The target was the PH domain-containing protein DDB_G0287875 from Dictyostelium discoideum.

Target sequence: SKGKSGWLLRKRPGRYDKLYSVSKADKYLRLYENEDTDNDPLYELSLENSIIELKQDLHLQLTLGNSERYIFTHESESEIVSWAQELQATMN

Starting nanobody, numbered sequentially along the chain: AVQLQASGGGFVQPGGSLRLSCAASGFTFSSYYMGWFRQAPGKEREFVSTISSSGRDIDYADSVKGRFTISRDNSKNTVYLQMNSLRAEDTATYYCARWDYRGDAFDIWGQGTQVTVSS

Backbone model:
Amino acid sequence: SKGKSGWLLRKRPGRYDKLYSVSKADKYLRLYENEDTDNDPLYELSLENSIIELKQDLHLQLTLGNSERYIFTHESESEIVSWAQELQATMN
Amino acid sequence: AVQLQASGGGFVQPGGSLRLSCAASGFTFSSYYMGWFRQAPGKEREFVSTISSSGRDIDYADSVKGRFTISRDNSKNTVYLQMNSLRAEDTATYYCARWDYRGDAFDIWGQGTQVTVSS
Repeated sequence: SKGKSGWLLRKRPGRYDKLYSVSKADKYLRLYENEDTDNDPLYELSLENSIIELKQDLHLQLTLGNSERYIFTHESESEIVSWAQELQATMN
Repeated sequence: AVQLQASGGGFVQPGGSLRLSCAASGFTFSSYYMGWFRQAPGKEREFVSTISSSGRDIDYADSVKGRFTISRDNSKNTVYLQMNSLRAEDTATYYCARWDYRGDAFDIWGQGTQVTVSS
């Protein structure tokens, strides 16, 4: 994997949070408040032993090794599919 | 069977504190957002607080901010609500619930525990 960055929508009760998301070869998905990635990420999610599932409703479900779960989507179908492919490739 | 069991309610004077617990069974607790709601007699059930699967993302109703604290212990399959500076208006049955993203709704509910704040 060569990495990927871009905006994702993170599903929470009653809303979506827009997070600037960065995946790199170190097998972490980092989620930032904005594109200024020199700041600390809001979330640093280890992809080790995680499960990535792109659901039929085009929500990407990431279940971490400790069973914590994050739900993402995007307005563009091709973009959320690309994210699913990137995260799966990073874990391989 | 999927179950949520709330406990810890009781009678307390205004300004007092109570700690509610909600024990979960029958599902992978650590994967779910959990919430607390309350309902006073003759009123609609109202949102109190939610907490993400990791415990990192927390929301509160404005009426309880600064007084109530939600927390969870995934090793004990339990979500908590610490209620401080209690007021008569906090009198209600308190319910815990599990969130389901597909319907953006809480799909499993506990039976509730009564909190009564009275001088």

All structures and binding outcomes described here were predicted by computation rather than measured.

The first mutant was Y33Q/Y101W. In the binder's CDR1, Y33 had hydrogen-bonded to target R12 and lain against R12 and P13, while Y101 in CDR3 had rested on target H59 and I71. The mutant was predicted to associate far less readily than the starting design, which remained the parent. No reliable bound structure emerged, so contacts could not explain the loss, and neither mutation could be blamed alone.

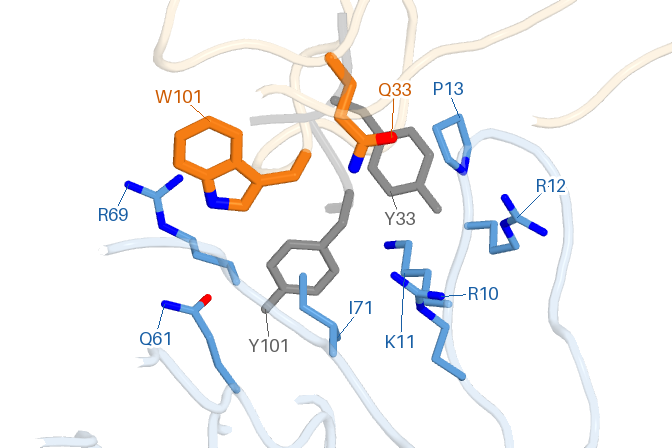
Y33Q and Y101W near target R12, P13, Q61 and I71, with old side chains gray, new ones orange and target residues blue. The close-ups each come from a single predicted structure, whose polar contacts are dashed; a bond that most other predictions lack is treated as absent in the text.

Y33E/R102P replaced the same tyrosine beside target R12 and P13, along with a CDR3 arginine that had no lasting contact. The predicted effect on binding was favorable, and this mutant became the parent. E33 formed a salt bridge with target R12 and still touched P13. P102 found no partner, but binder D100 gained a salt bridge to target R69. Either ion pair may have helped, although the two mutations were not separated.

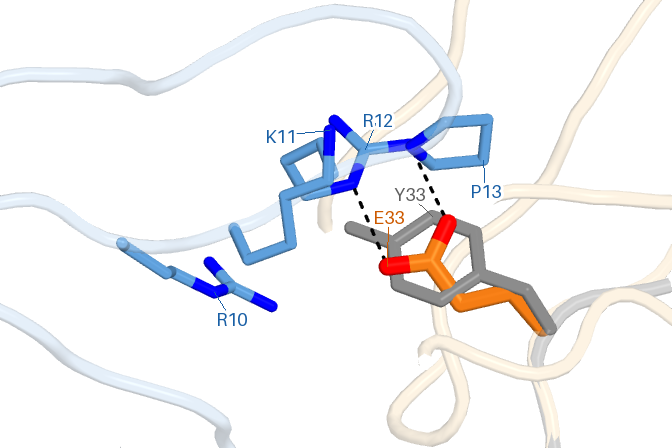
Y33E beside target R10, K11, R12 and P13.

S54M lengthened a CDR2 serine that had leaned on target E68. Predicted affinity was far lower than the parent's, and the mutation was dropped. Methionine still touched E68 and some packing appeared elsewhere, but binder S53 lost its hydrogen bond to the target's R69 backbone. The added bulk probably shifted the loop away from that bond.

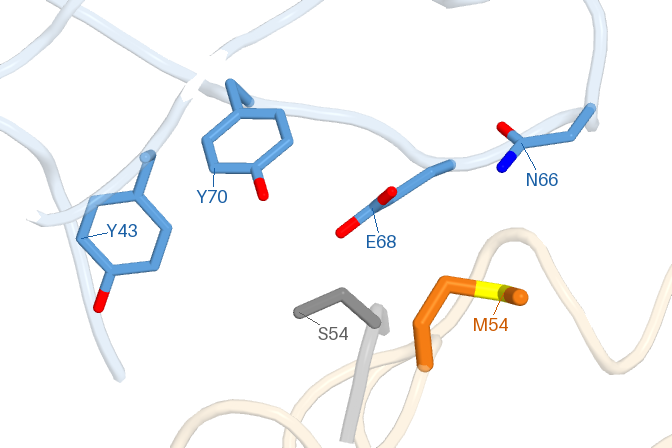
S54M among target Y43, N66, E68 and Y70.

S31Q changed a CDR1 serine that had hydrogen-bonded to the backbone of target S67 and, through its own backbone, to target R69. It left the nanobody a weaker predicted binder and was not kept. Glutamine preserved the R69 bond but merely rested against S67. A short hydroxyl side chain seemed better placed to reach that backbone, and new hydrogen bonds from binder S54 and Y101 did not compensate.

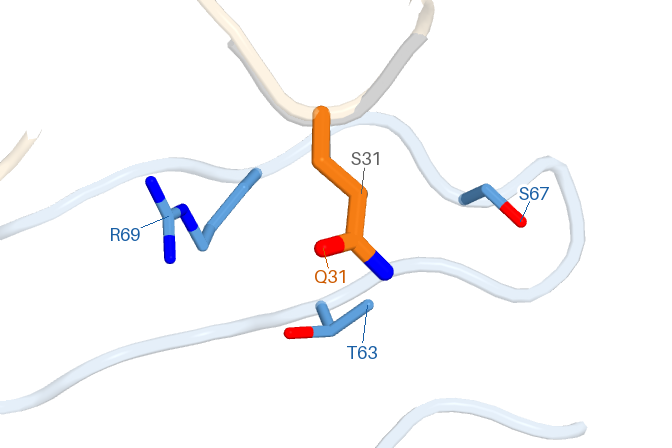
S31Q with target T63, S67 and R69.

P102E put an acid where the binder's proline had made no steady contact. This mutant was expected to bind about as strongly as the parent, which was retained. Glutamate also went unpartnered, while binder D100 lost its salt bridge to target R69 and binder S31 gained packing there. That bridge was therefore probably not essential.

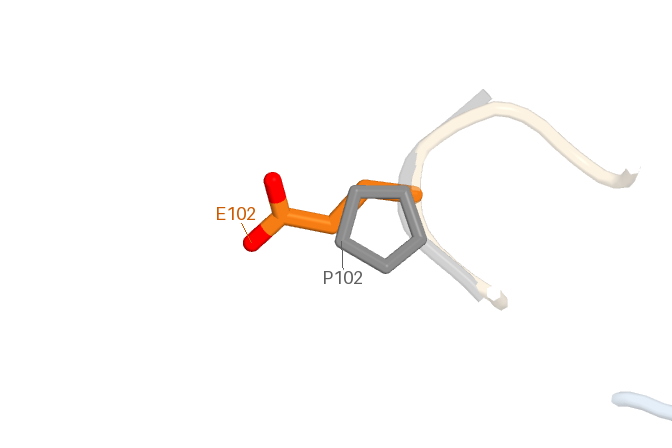
P102E, with no target residue near enough to draw.

S52D altered a CDR2 serine that had only grazed target R10 and R12. The model suggested higher affinity than before, and D52 was carried forward. The aspartate lay against target R10, formed a salt bridge with it and hydrogen-bonded to target Y43. Binder D57 meanwhile gave up Y43 and gained contacts with target R12. This single mutation likely worked by supplying a carboxylate to a basic patch that serine had left underused.

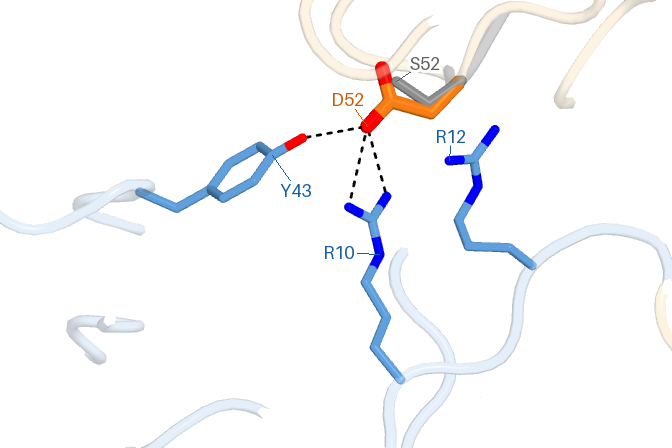
S52D beside target R10, R12 and Y43.

E33Q/P102R neutralized the glutamate that had paired with target R12 and touched P13, and restored arginine in place of the unengaged proline. The mutant was predicted to associate about as readily as the parent and was not adopted. Q33 hydrogen-bonded to target R12 and the K11 backbone, while R102 made no stable contact. Hydrogen bonding apparently could stand in for the salt bridge.

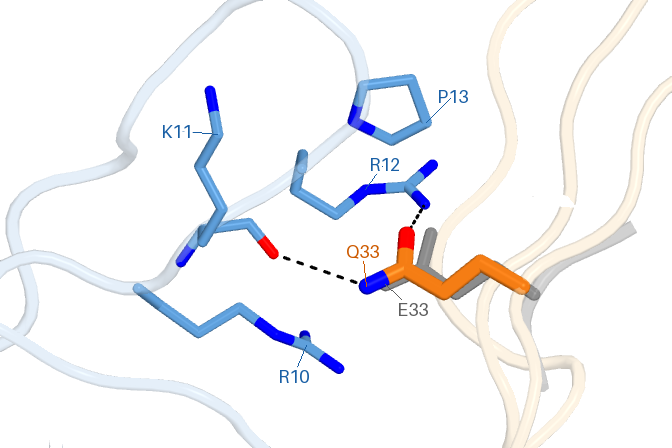
E33Q with target R10, K11, R12 and P13.

S30N/S54Y/R56L changed both CDR1 and CDR2. Binder S30 had brushed target N66 through R69, S54 had skimmed target Y43, E68 and Y70, and R56 had lain on Y43. The computed effect was unfavorable for binding, so the parent stayed. N30 hydrogen-bonded to the target's N66 backbone, Y54 pressed against Y43 and E68, and L56 kept the Y43 contact. Despite other gains, binder D59 lost its salt bridge to target R12. Bulk at position 54 was again a plausible cause, though it was not isolated.

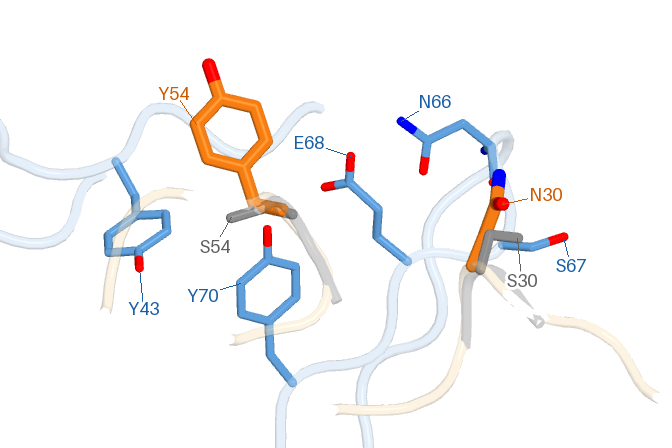
S30N and S54Y near target Y43, N66, S67, E68 and Y70.

W99Y/Y101W/P102R reworked CDR3. W99 had covered target K11, R12 and P13; Y101 had hydrogen-bonded to target D57 and H59 and touched H59 and I71; P102 had been unengaged. Modelled affinity was similar to that of the parent, which stayed in place. Y99 kept R12 and P13 but not K11. W101 spread over target K55, H59 and I71 and hydrogen-bonded to Q61, while R102 bonded to target Q56. These gains may have been offset by thinner packing around target K11 and P13.

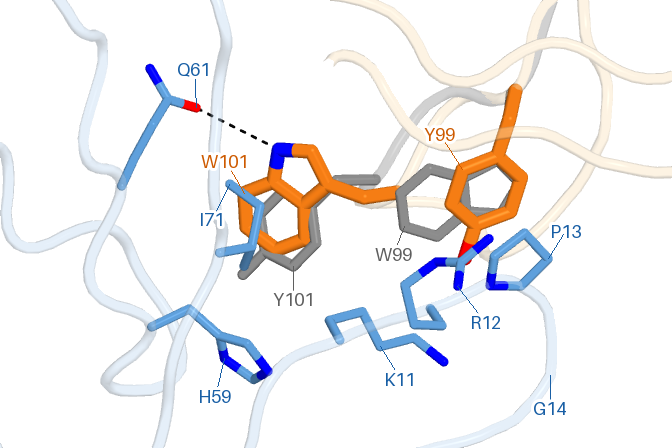
W99Y and Y101W with target K11, R12, P13, H59, Q61 and I71.

E33Q/W99Y/Y101W/P102K/G103N replaced the glutamate paired with target R12, the two aromatics lying on target K11 to P13 and on H59 and I71, and two CDR3 residues without lasting contacts. It left the nanobody a slightly stronger predicted binder and became the parent. Q33 hydrogen-bonded to target R12 and the K11 backbone, and Y99 rested on R12 and P13. W101 contacted target K55, D57, H59 and I71 and bonded to Q61. K102 sat near the like charge of target K55, and N103 stayed free.

The broader tryptophan ring may have helped, but no single mutation could take the credit. Q33 and W101 had fared very badly together in the starting design, so their effect appeared to depend on the surrounding sequence.

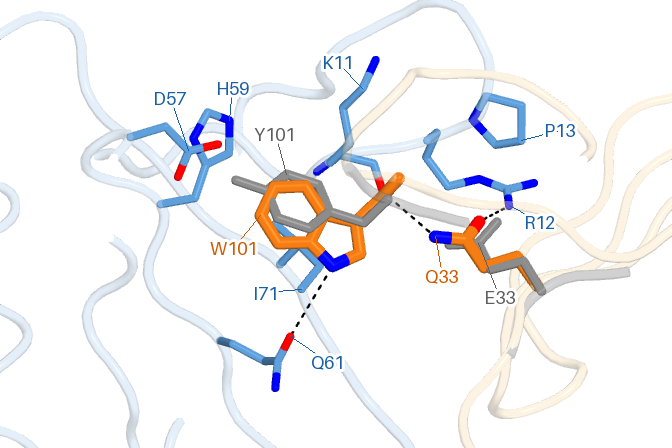
E33Q and Y101W among target K11, R12, D57, H59, Q61 and I71.

S54T/K102R added a methyl group to the serine that had lightly touched target Y43, E68 and Y70, and exchanged the lysine near target K55. The mutant was expected to bind less strongly and was discarded. T54 packed against Y43 and Y70, and R102 remained near K55. However, binder D52 lost its hydrogen bond to target Y43, binder S53 its contact with E68, and binder D57 its salt bridge to R12. Even modest bulk at position 54 may have disturbed its CDR2 neighbors.

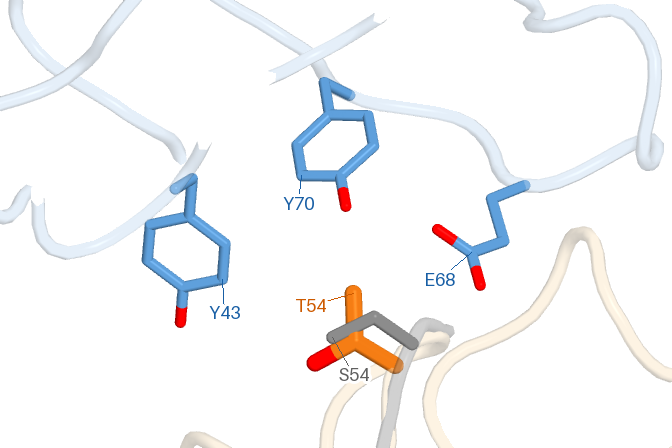
S54T beside target Y43, E68 and Y70.

D100E/K102R/N103D changed that same lysine near target K55 and two CDR3 residues with no steady partners. The model suggested that affinity stayed about where it was, and the parent was kept. Neither acid engaged the target, and R102 preserved the like-charge pairing, which probably explained the lack of effect.

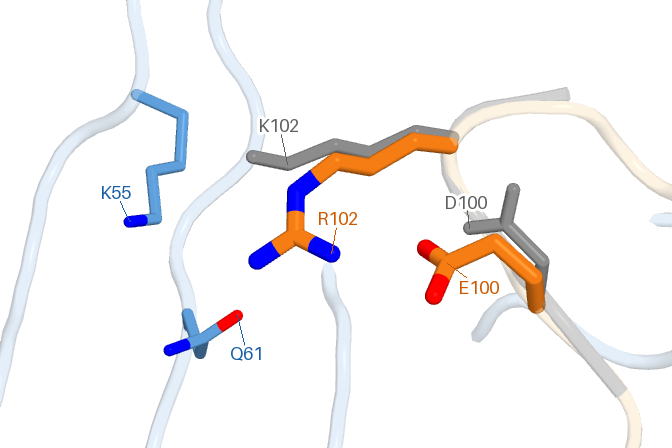
D100E and K102R with target K55 and Q61.

T50D/K102R/N103D combined two of those CDR3 mutations with an acid in CDR2, where T50 had rested on target P13. The mutant was predicted to associate about as readily as the parent and was not carried forward. D50 kept P13 and formed a salt bridge with target R12, while R102 stayed near K55 and D103 remained free. Binder D57 lost its bridge to target R10 and Y99 its packing on R12, so the extra acid seemed only to redistribute interactions.

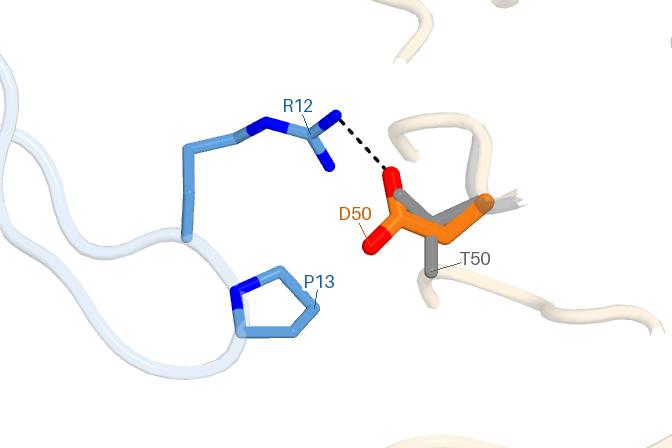
T50D beside target R12 and P13.

T50R put a long, positive side chain in place of the same threonine on target P13. The predicted effect on binding was strongly unfavorable, and the parent stood. No bound arrangement could be assigned with confidence. Since aspartate here had reached target R12, arginine may have brought both repulsion and crowding.

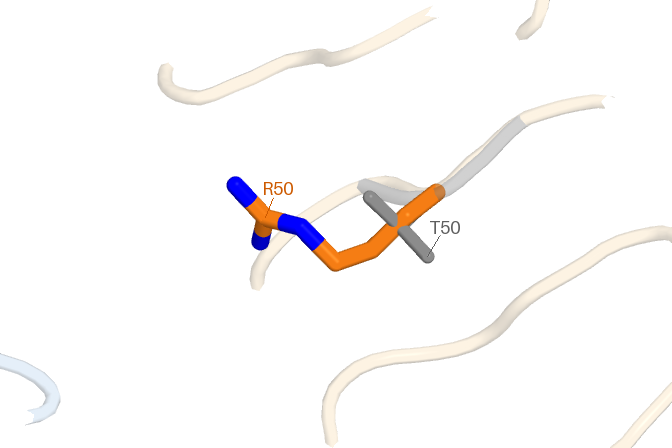
T50R, with the old binder laid onto the new pose and no target residue close enough to draw.

The best design overall was Y33Q/S52D/W99Y/Y101W/R102K/G103N relative to the start. It was predicted to bind far better than the starting nanobody, with a confidently modelled interface.

Final sequence: AVQLQASGGGFVQPGGSLRLSCAASGFTFSSYQMGWFRQAPGKEREFVSTIDSSGRDIDYADSVKGRFTISRDNSKNTVYLQMNSLRAEDTATYYCARYDWKNDAFDIWGQGTQVTVSS

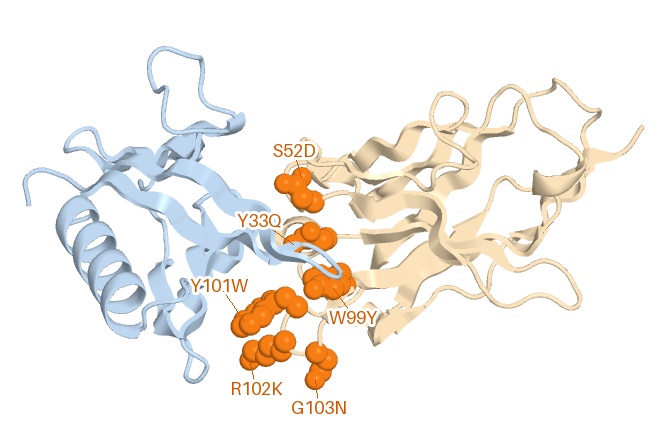
The whole final complex, with the target pale blue, the binder pale orange and side chains that differ from the start as orange spheres.

The predictions favored an acidic CDR2, with binder D52, D57 and D59 facing target R10, R12 and R15, supported by binder D104 on target K11. D52 was the only gain traced to a single mutation. Binder position 33 suited a polar partner for target R12, either glutamate or, in the later parents, glutamine. Aromatic rings served at position 99, over target R12 and P13, and at 101, over H59 and I71.

The predictions also favored keeping the small serines at binder positions 31 and 54, where larger residues came with lost hydrogen bonds or salt bridges, and avoiding arginine at position 50 beside the basic patch. Binder positions 100, 102 and 103 appeared to tolerate varied side chains, with little sign of benefit from any of them.